# Fitting a nanobody to an HxlR-family transcriptional regulator

The site on this HxlR-family regulator from Actinomycetes posed a mixed chemical problem. Arginines and polar helix residues lay beside a strand and loop rich in valine and proline, so a binder had to accommodate both charged and nonpolar surfaces.

Target sequence: MDTALEGASPSWAATYRRDCPSRTVIEVLANKWALYVLGALRRYDRPMRFNELRRLLDGITQKMLTQTLRALERDGLVSRTVYPTVPPRVEYGLTELGVGAGQLTSAIAEWSAENAQKIATARRAFDGRATVEPAPLQ

Starting nanobody sequence: EVQLVESGGGLVQPGGSLRLSCTASGMIDDANFMGWYRQAPGNQRELAATITYDGKTFYADSVKGRFTISRDKNTVYLQMNSLKPEDTAVYYCHLGFEDSTDDDANYWGQGTQVTVSS

Predicted complex (target, then binder):
């Protein structure tokens, strides 16, 4: 059946509405710790324990990793498996959806590695601008 | 800093009941595990019961069917029924981010004594 009665595709403007489902996904990808968790799970391609992730992600606090993992689990990107041992064991892995999101982290990491020095140079230039501009006269 | 405040221990006859409670305060509101470990004299500390942040419960075989763990926000309760002399121990409230008792992912209360004696 080939008709113009198929539902209209969302316009590009719909992506920016506050109630758009794709905006939720964009908000996840805008969180650096979410990107780092997804990247670690993708790189090692196996379930990982909390402390494995904490040790890989230098500078992350216990609270931040907990909140990040919970948000990723809530969004269906990370699975949390609780094994019924005594005491129980917890492992985190990528869902099928999370594997897709993890591919984006690779692209971000590659672009970042290629351009980190250009960004650092631009930062130094911007920061130096304040020291050479005269202060407004009173 | 995390602070764990325990209560509810005491002396009880075999077959009796006690209810332990523990309230967590400080920086950790959403640990993976909140529950109770116990240590009898001369023994290693062992899990009695724990509950995950999403409500799954886990019990040692020795207490299954007799103990019930529940959680309300940052407070965990352990209902201990049909108590036996072998349940005599110091009970420690526990918060954990993984299944290990390693120092860097676990927080402990000061302990409350439970004594089951005729």
């Amino acid at each position: 059946m080939d008709t113009a009665l198929e539902g209209a595709s969302p316009s590009w403007a719909a992506t920016y509405r506050r109630d758009c489902p794709s905006r939720t996904v964009i908000e996840v990808l805008a969180n650096k710790w979410a990107l780092y968790v997804l990247g670690a799970l993708r790189r090692y391609d196996r379930p990982m324990r909390f402390n494995e992730l904490r040790r890989l992600l230098d500078g992350i606090t216990q609270k931040m990793l907990t909140q990040t993992l919970r948000a990723l689990e809530r969004d269906g990107l990370v699975s949390r498996t609780v094994y019924p041992t005594v005491p129980p064991r917890v492992e985190y892995g990528l869902t099928e959806l999370g594997v897709g999101a993890g591919q984006l982290t690779s692209a971000i990491a590659e672009w970042s590695a290629e351009n980190a020095q250009k960004i650092a140079t631009a930062r130094r230039a911007f920061d130096g601008r304040a020291t050479v501009e005269p202060a407004p006269l009173q | 800093e995390v602070q764990l405040v325990e209560s509810g221990g005491g002396l009880v006859q075999p077959g009796g009941s006690l209810r332990l409670s523990c309230t967590a305060s400080g920086m950790i509101d959403d640990a993976n595990f909140m529950g109770w470990y116990r240590q009898a004299p001369g023994n290693q500390r062992e899990l009695a019961a724990t509950i995950t942040y999403d409500g799954k419960t886990f019990y040692a075989d020795s207490v299954k069917g007799r103990f019930t763990i529940s959680r309300d926000k940052n407070t965990v309760y352990l209902q201990m029924n049909s108590l036996k002399p072998e349940d005599t121990a110091v009970y420690y409230c526990h918060l954990g981010f993984e299944d290990s008792t390693d120092d860097d992912a676990n927080y402990w209360g000061q302990g409350t004594q439970v004594t089951v004696s005729s």

All structures and binding outcomes here came from computation, and none was measured. Residues are numbered sequentially along each chain, without an antibody numbering scheme. Each trial was built on and compared with the template, the best design up to that point.

## Trial 1: Phe58→Glu/Asp99→Trp

Predicted binding was reduced by Phe58→Glu/Asp99→Trp. In the template, CDR2 Phe58 rested on target Val82, Pro84 and Pro88, while CDR3 Asp99 formed a salt bridge with target Arg49 and hydrogen-bonded to the Arg89 backbone. The variant could not be placed reliably, and either substitution may have been responsible.

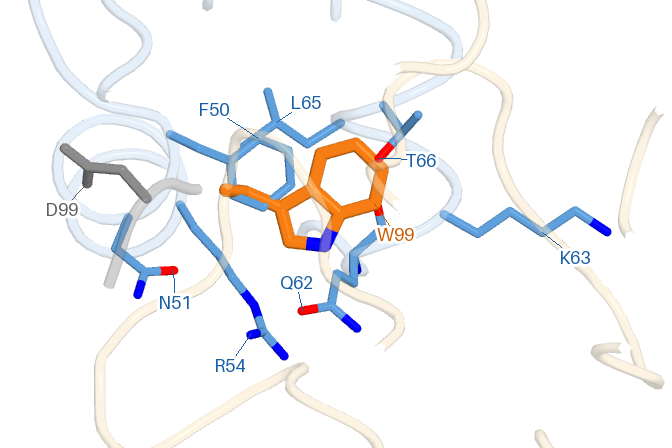
Asp99→Trp overlaid on the template pose near target Phe50, Asn51 and Gln62, with the old side chain gray, the new one orange and target residues blue. Only one of the repeated predictions is pictured each time, with dashes for its possible hydrogen bonds; the discussion ignores those that don't recur across predictions.

## Trial 2: Phe58→Asp

Phe58→Asp was predicted to destabilize the complex severely. No dependable pose emerged. A short carboxylate was probably a poor replacement for a ring covering the target's nonpolar valine and prolines.

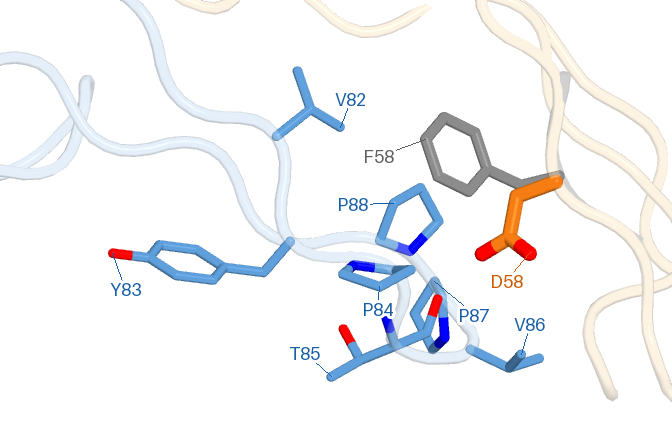
Phe58→Asp overlaid on the template pose beside target Val82, Pro84 and Pro88.

## Trial 3: Phe33→Arg

With Phe33→Arg in CDR1, predicted affinity decreased sharply. Phe33 had packed against target Pro88 and Val90, a patch that presumably suited a flat hydrocarbon ring better than a flexible, charged chain. The variant's position was uncertain.

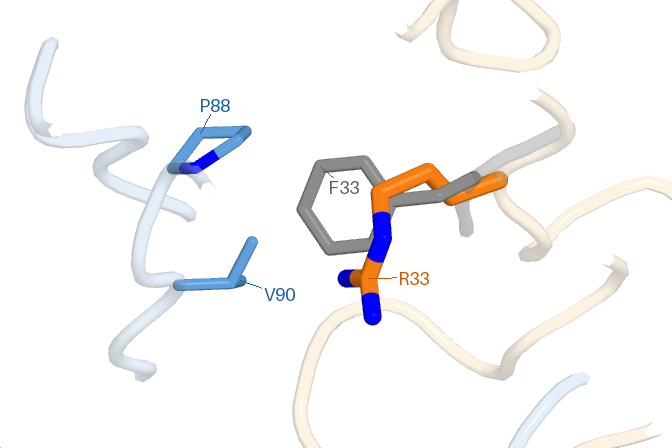
Phe33→Arg overlaid on the template pose next to target Pro88 and Val90.

## Trial 4: Phe33→Trp/Asp54→Trp

Phe33→Trp/Asp54→Trp made the nanobody far less likely to bind, by the model. The pair enlarged the ring facing target Pro88 and removed the acid that linked CDR2 to target Arg80. Without a trustworthy pose, crowding and the missing salt bridge both remained possible causes.

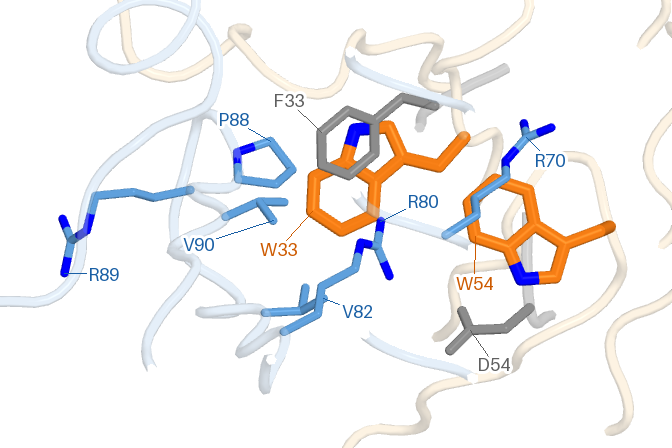
Phe33→Trp/Asp54→Trp with target Arg70, Arg80, Pro88 and Val90.

## Trial 5: Phe33→Ile/Tyr59→Ile

Phe33→Ile/Tyr59→Ile was predicted to impair binding greatly, and left the docking unresolved. CDR2 Tyr59 had only grazed target Val86, so losing the Phe33 ring was the likelier cause, though this trial could not separate them.

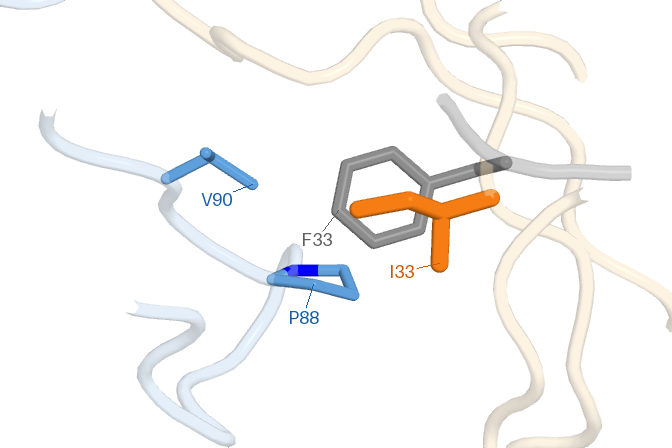
Phe33→Ile beside target Pro88 and Val90.

## Trial 6: Asp54→Thr/Phe97→Met

Predicted affinity decreased with Asp54→Thr/Phe97→Met. Threonine could not keep the salt bridge to target Arg80, although it removed a charge near target Glu73. Methionine replaced a CDR3 ring that had leaned on target Phe50 and Gln62. No reliable geometry showed which mattered.

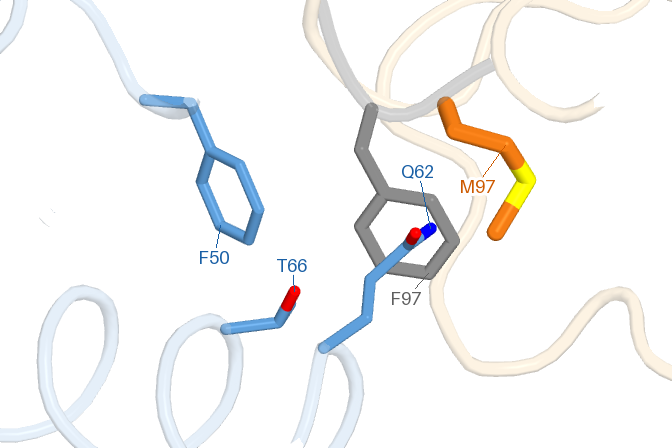
Phe97→Met among target Phe50, Gln62 and Thr66.

## Trial 7: Lys56→Arg/Phe97→Asn

Predicted binding was improved by Lys56→Arg/Phe97→Asn, which became the template. CDR2 Lys56 had lacked a consistent partner, whereas Arg56 packed on target Val82, albeit near the like charge of Arg80. Asn97 kept the contact with target Phe50 and traded packing on Gln62 for a hydrogen bond to Thr66, suggesting that an amide suited this partly polar spot.

Elsewhere, binder Asn32 gained contact with target Val90, and binder Asp54 no longer sat close to target Glu73. Neither substitution was tested alone, so the credit belonged to the pair.

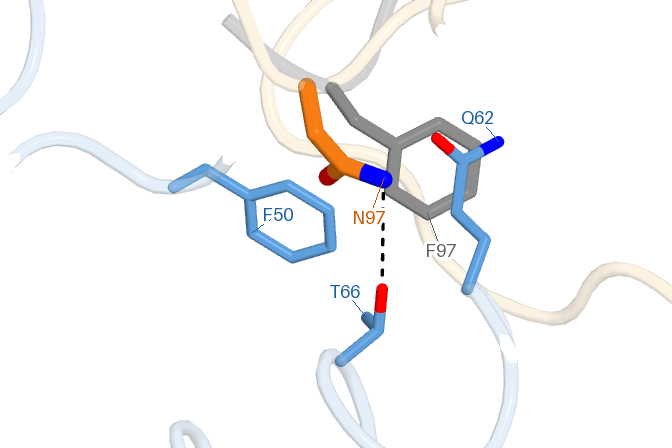
Phe97→Asn among target Phe50, Gln62 and Thr66.

## Trial 8: Asn32→His/Tyr53→Arg

Asn32→His/Tyr53→Arg was predicted to destabilize the complex strongly. CDR1 Asn32 had hydrogen-bonded to target Arg80 and Tyr92, but histidine lay against Thr66 instead. CDR2 Tyr53 had packed on target Arg70 and Arg80 and hydrogen-bonded to Glu73. Arginine kept only the Arg70 contact, now between like charges.

CDR3 contacts shifted too, with Glu98 swapping its salt bridge from target Arg49 to Arg80. The pair appeared to disturb the wider polar network.

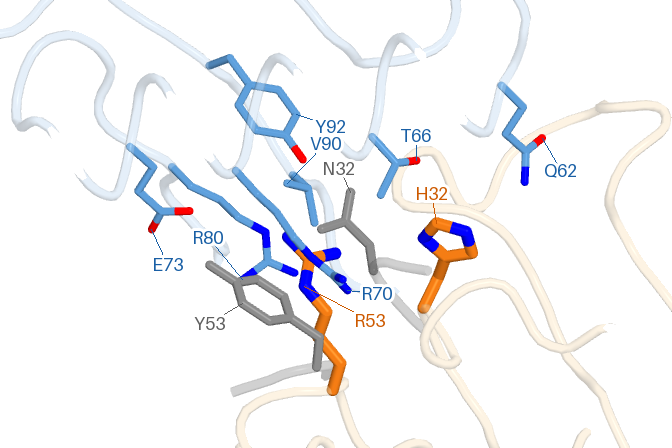
Asn32→His/Tyr53→Arg with target Thr66, Arg70, Glu73, Arg80 and Tyr92.

## Trial 9: Tyr59→Trp/Asp102→Glu

By the model, Tyr59→Trp/Asp102→Glu was less likely to bind. Trp59 merely brushed target Val86, as tyrosine had. CDR3 Asp102 had hydrogen-bonded to target Asn51 and formed salt bridges with Arg54 and Arg55. Glutamate still touched Asn51 but kept only the Arg55 bridge, and binder Asn97 lost its bond to target Thr66. The longer acid may have fitted less well, though it was not tested separately.

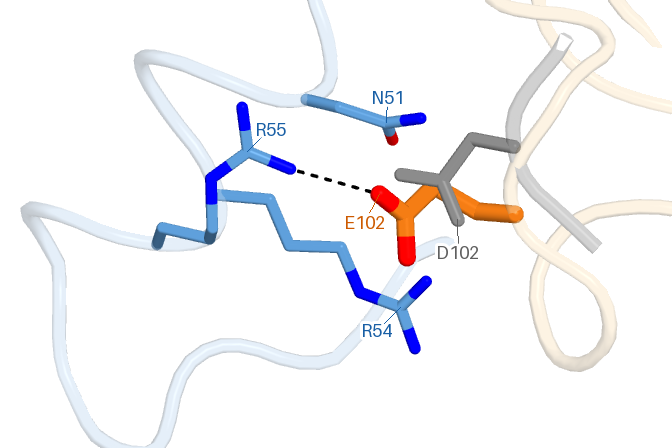
Asp102→Glu near target Asn51, Arg54 and Arg55.

## Trial 10: Tyr53→Gln/Tyr107→Asn

Predicted binding was greatly reduced by Tyr53→Gln/Tyr107→Asn, with no convincing pose. CDR3 Tyr107 had been marginal, just reaching target Gln62. Suspicion therefore fell mainly on position 53, where glutamine offered no ring to lay against the target's arginines.

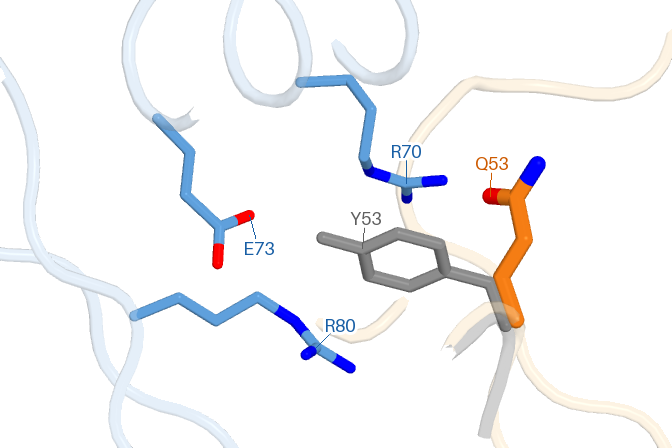
Tyr53→Gln overlaid on the template pose near target Arg70, Glu73 and Arg80.

## Trial 11: Phe33→Leu

Phe33→Leu caused a large decrease in predicted affinity. The variant had no well-defined placement. Since leucine is also nonpolar, hydrophobicity alone seemed insufficient against target Pro88 and Val90.

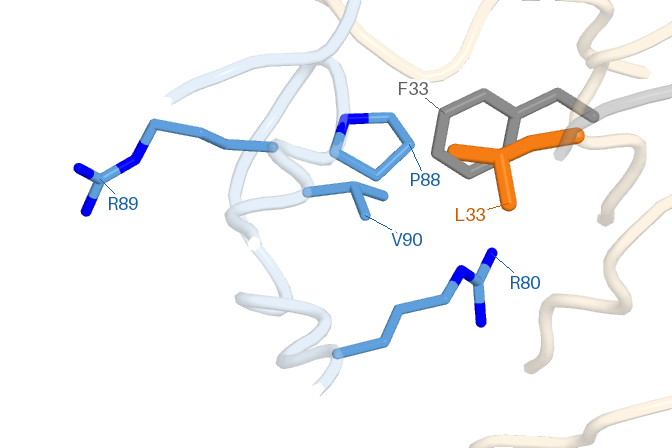
Phe33→Leu with target Arg80, Pro88, Arg89 and Val90.

## Trial 12: Phe33→Tyr

Phe33→Tyr was predicted to impair binding severely. It added only a hydroxyl, yet the complex could not be modelled with confidence. Together with the other replacements, this suggested that the target's Pro88 and Val90 patch required both the shape and the nonpolar character of phenylalanine.

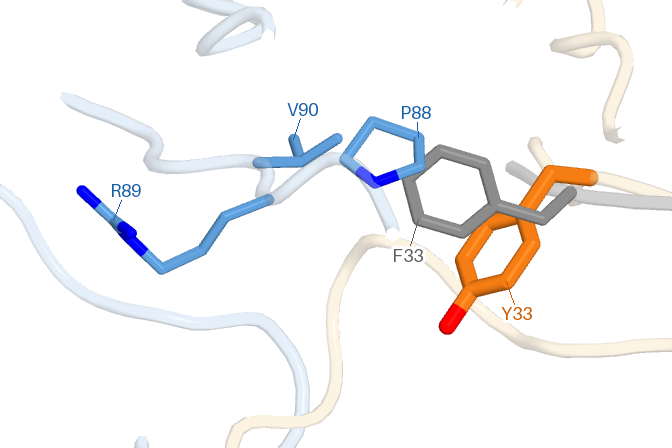
Phe33→Tyr overlaid on the template pose beside target Pro88, Arg89 and Val90.

## Trial 13: Tyr53→Glu

For Tyr53→Glu, predicted binding was much reduced and the pose was uncertain. An acid might have paired with target Arg70 or Arg80, but Glu73 was also nearby. Like arginine and glutamine, it lacked the aromatic face that probably made tyrosine fit here.

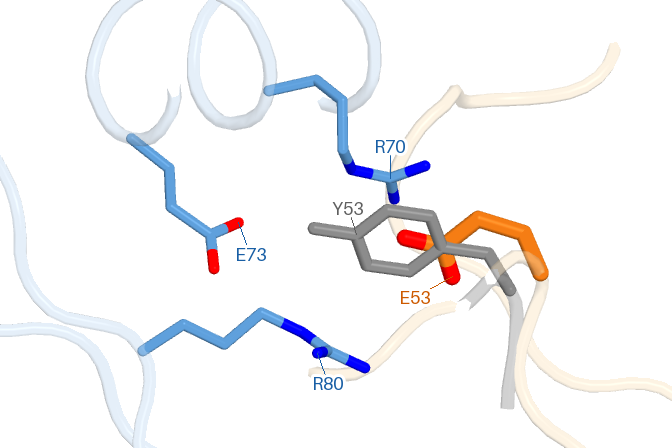
Tyr53→Glu overlaid on the template pose near target Arg70, Glu73 and Arg80.

## Trial 14: Asp29→Phe

Asp29→Phe was predicted to stabilize the complex and was carried forward. CDR1 Asp29 had made no lasting contact, but phenylalanine packed on target Gln62, Lys63 and Thr66, plausibly covering the hydrocarbon portions of these polar helix residues. New hydrogen bonds also joined binder Asn97 to target Gln62 and binder Asp103 to target Asn51, while binder Arg56 no longer sat close to target Arg80.

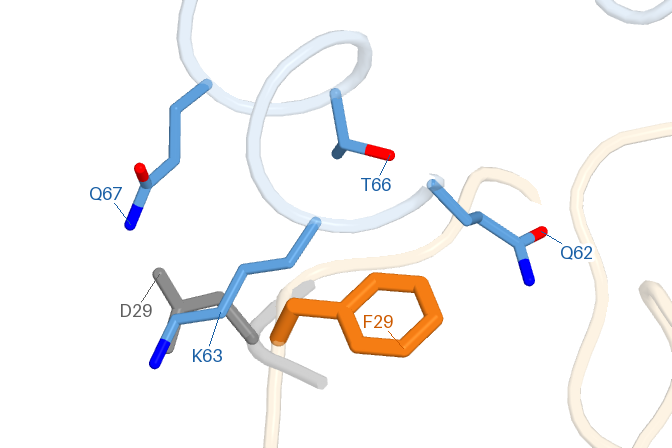
Asp29→Phe with target Gln62, Lys63, Thr66 and Gln67.

## Trial 15: Ala105→Gly

Ala105→Gly left predicted binding essentially unchanged, so the template kept alanine. Both residues hydrogen-bonded to target Gln62 through the CDR3 backbone, which likely explained why the methyl group mattered little.

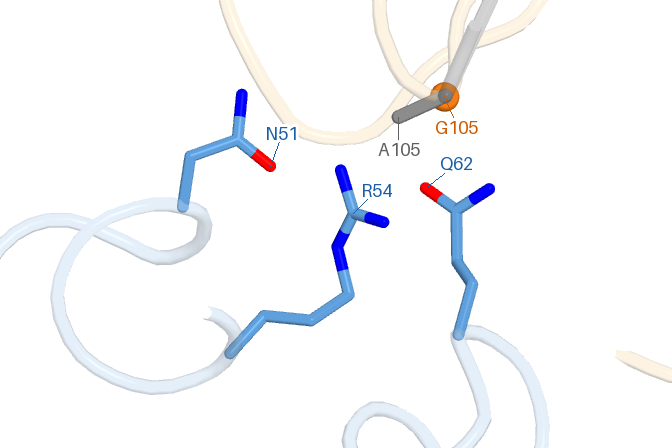
Ala105→Gly near target Asn51, Arg54 and Gln62.

## The resulting design

The best design came from trial 14 and carried Asp29→Phe/Lys56→Arg/Phe97→Asn. Its predicted binding was greatly improved over the start, although confidence in the modelled interface was only moderate.

Final sequence: EVQLVESGGGLVQPGGSLRLSCTASGMIFDANFMGWYRQAPGNQRELAATITYDGRTFYADSVKGRFTISRDKNTVYLQMNSLKPEDTAVYYCHLGNEDSTDDDANYWGQGTQVTVSS

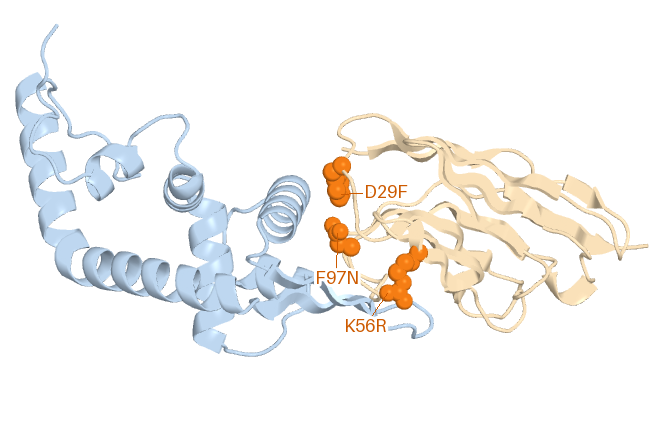
The final complex, with the target pale blue, the nanobody pale orange and side chains that differ from the start as orange spheres.

## What the target wanted from a binder

The predictions favored aromatic rings at distinct binder positions: Phe33 on target Pro88 and Val90, Phe58 across Val82, Pro84 and Pro88, Tyr53 against Arg70, and Phe29 on the helix bearing Gln62, Lys63 and Thr66.

Around these, the favored design used amides and acids. Binder Asn32 hydrogen-bonded to target Arg70, Arg80 and Tyr92, and binder Asn97, introduced together with Arg56, bonded to target Gln62 and Thr66. Binder Asp54 paired with target Arg80, Glu98 and Asp99 with Arg49, and Asp104 with Arg54. Support for these polar positions came from modelled contacts and paired substitutions, so it was less direct.

The predictions argued most clearly against replacing binder Phe33, even conservatively, and against putting an acid at position 53 or 58. Even beside so many target arginines, added negative charge did not make up for a lost ring.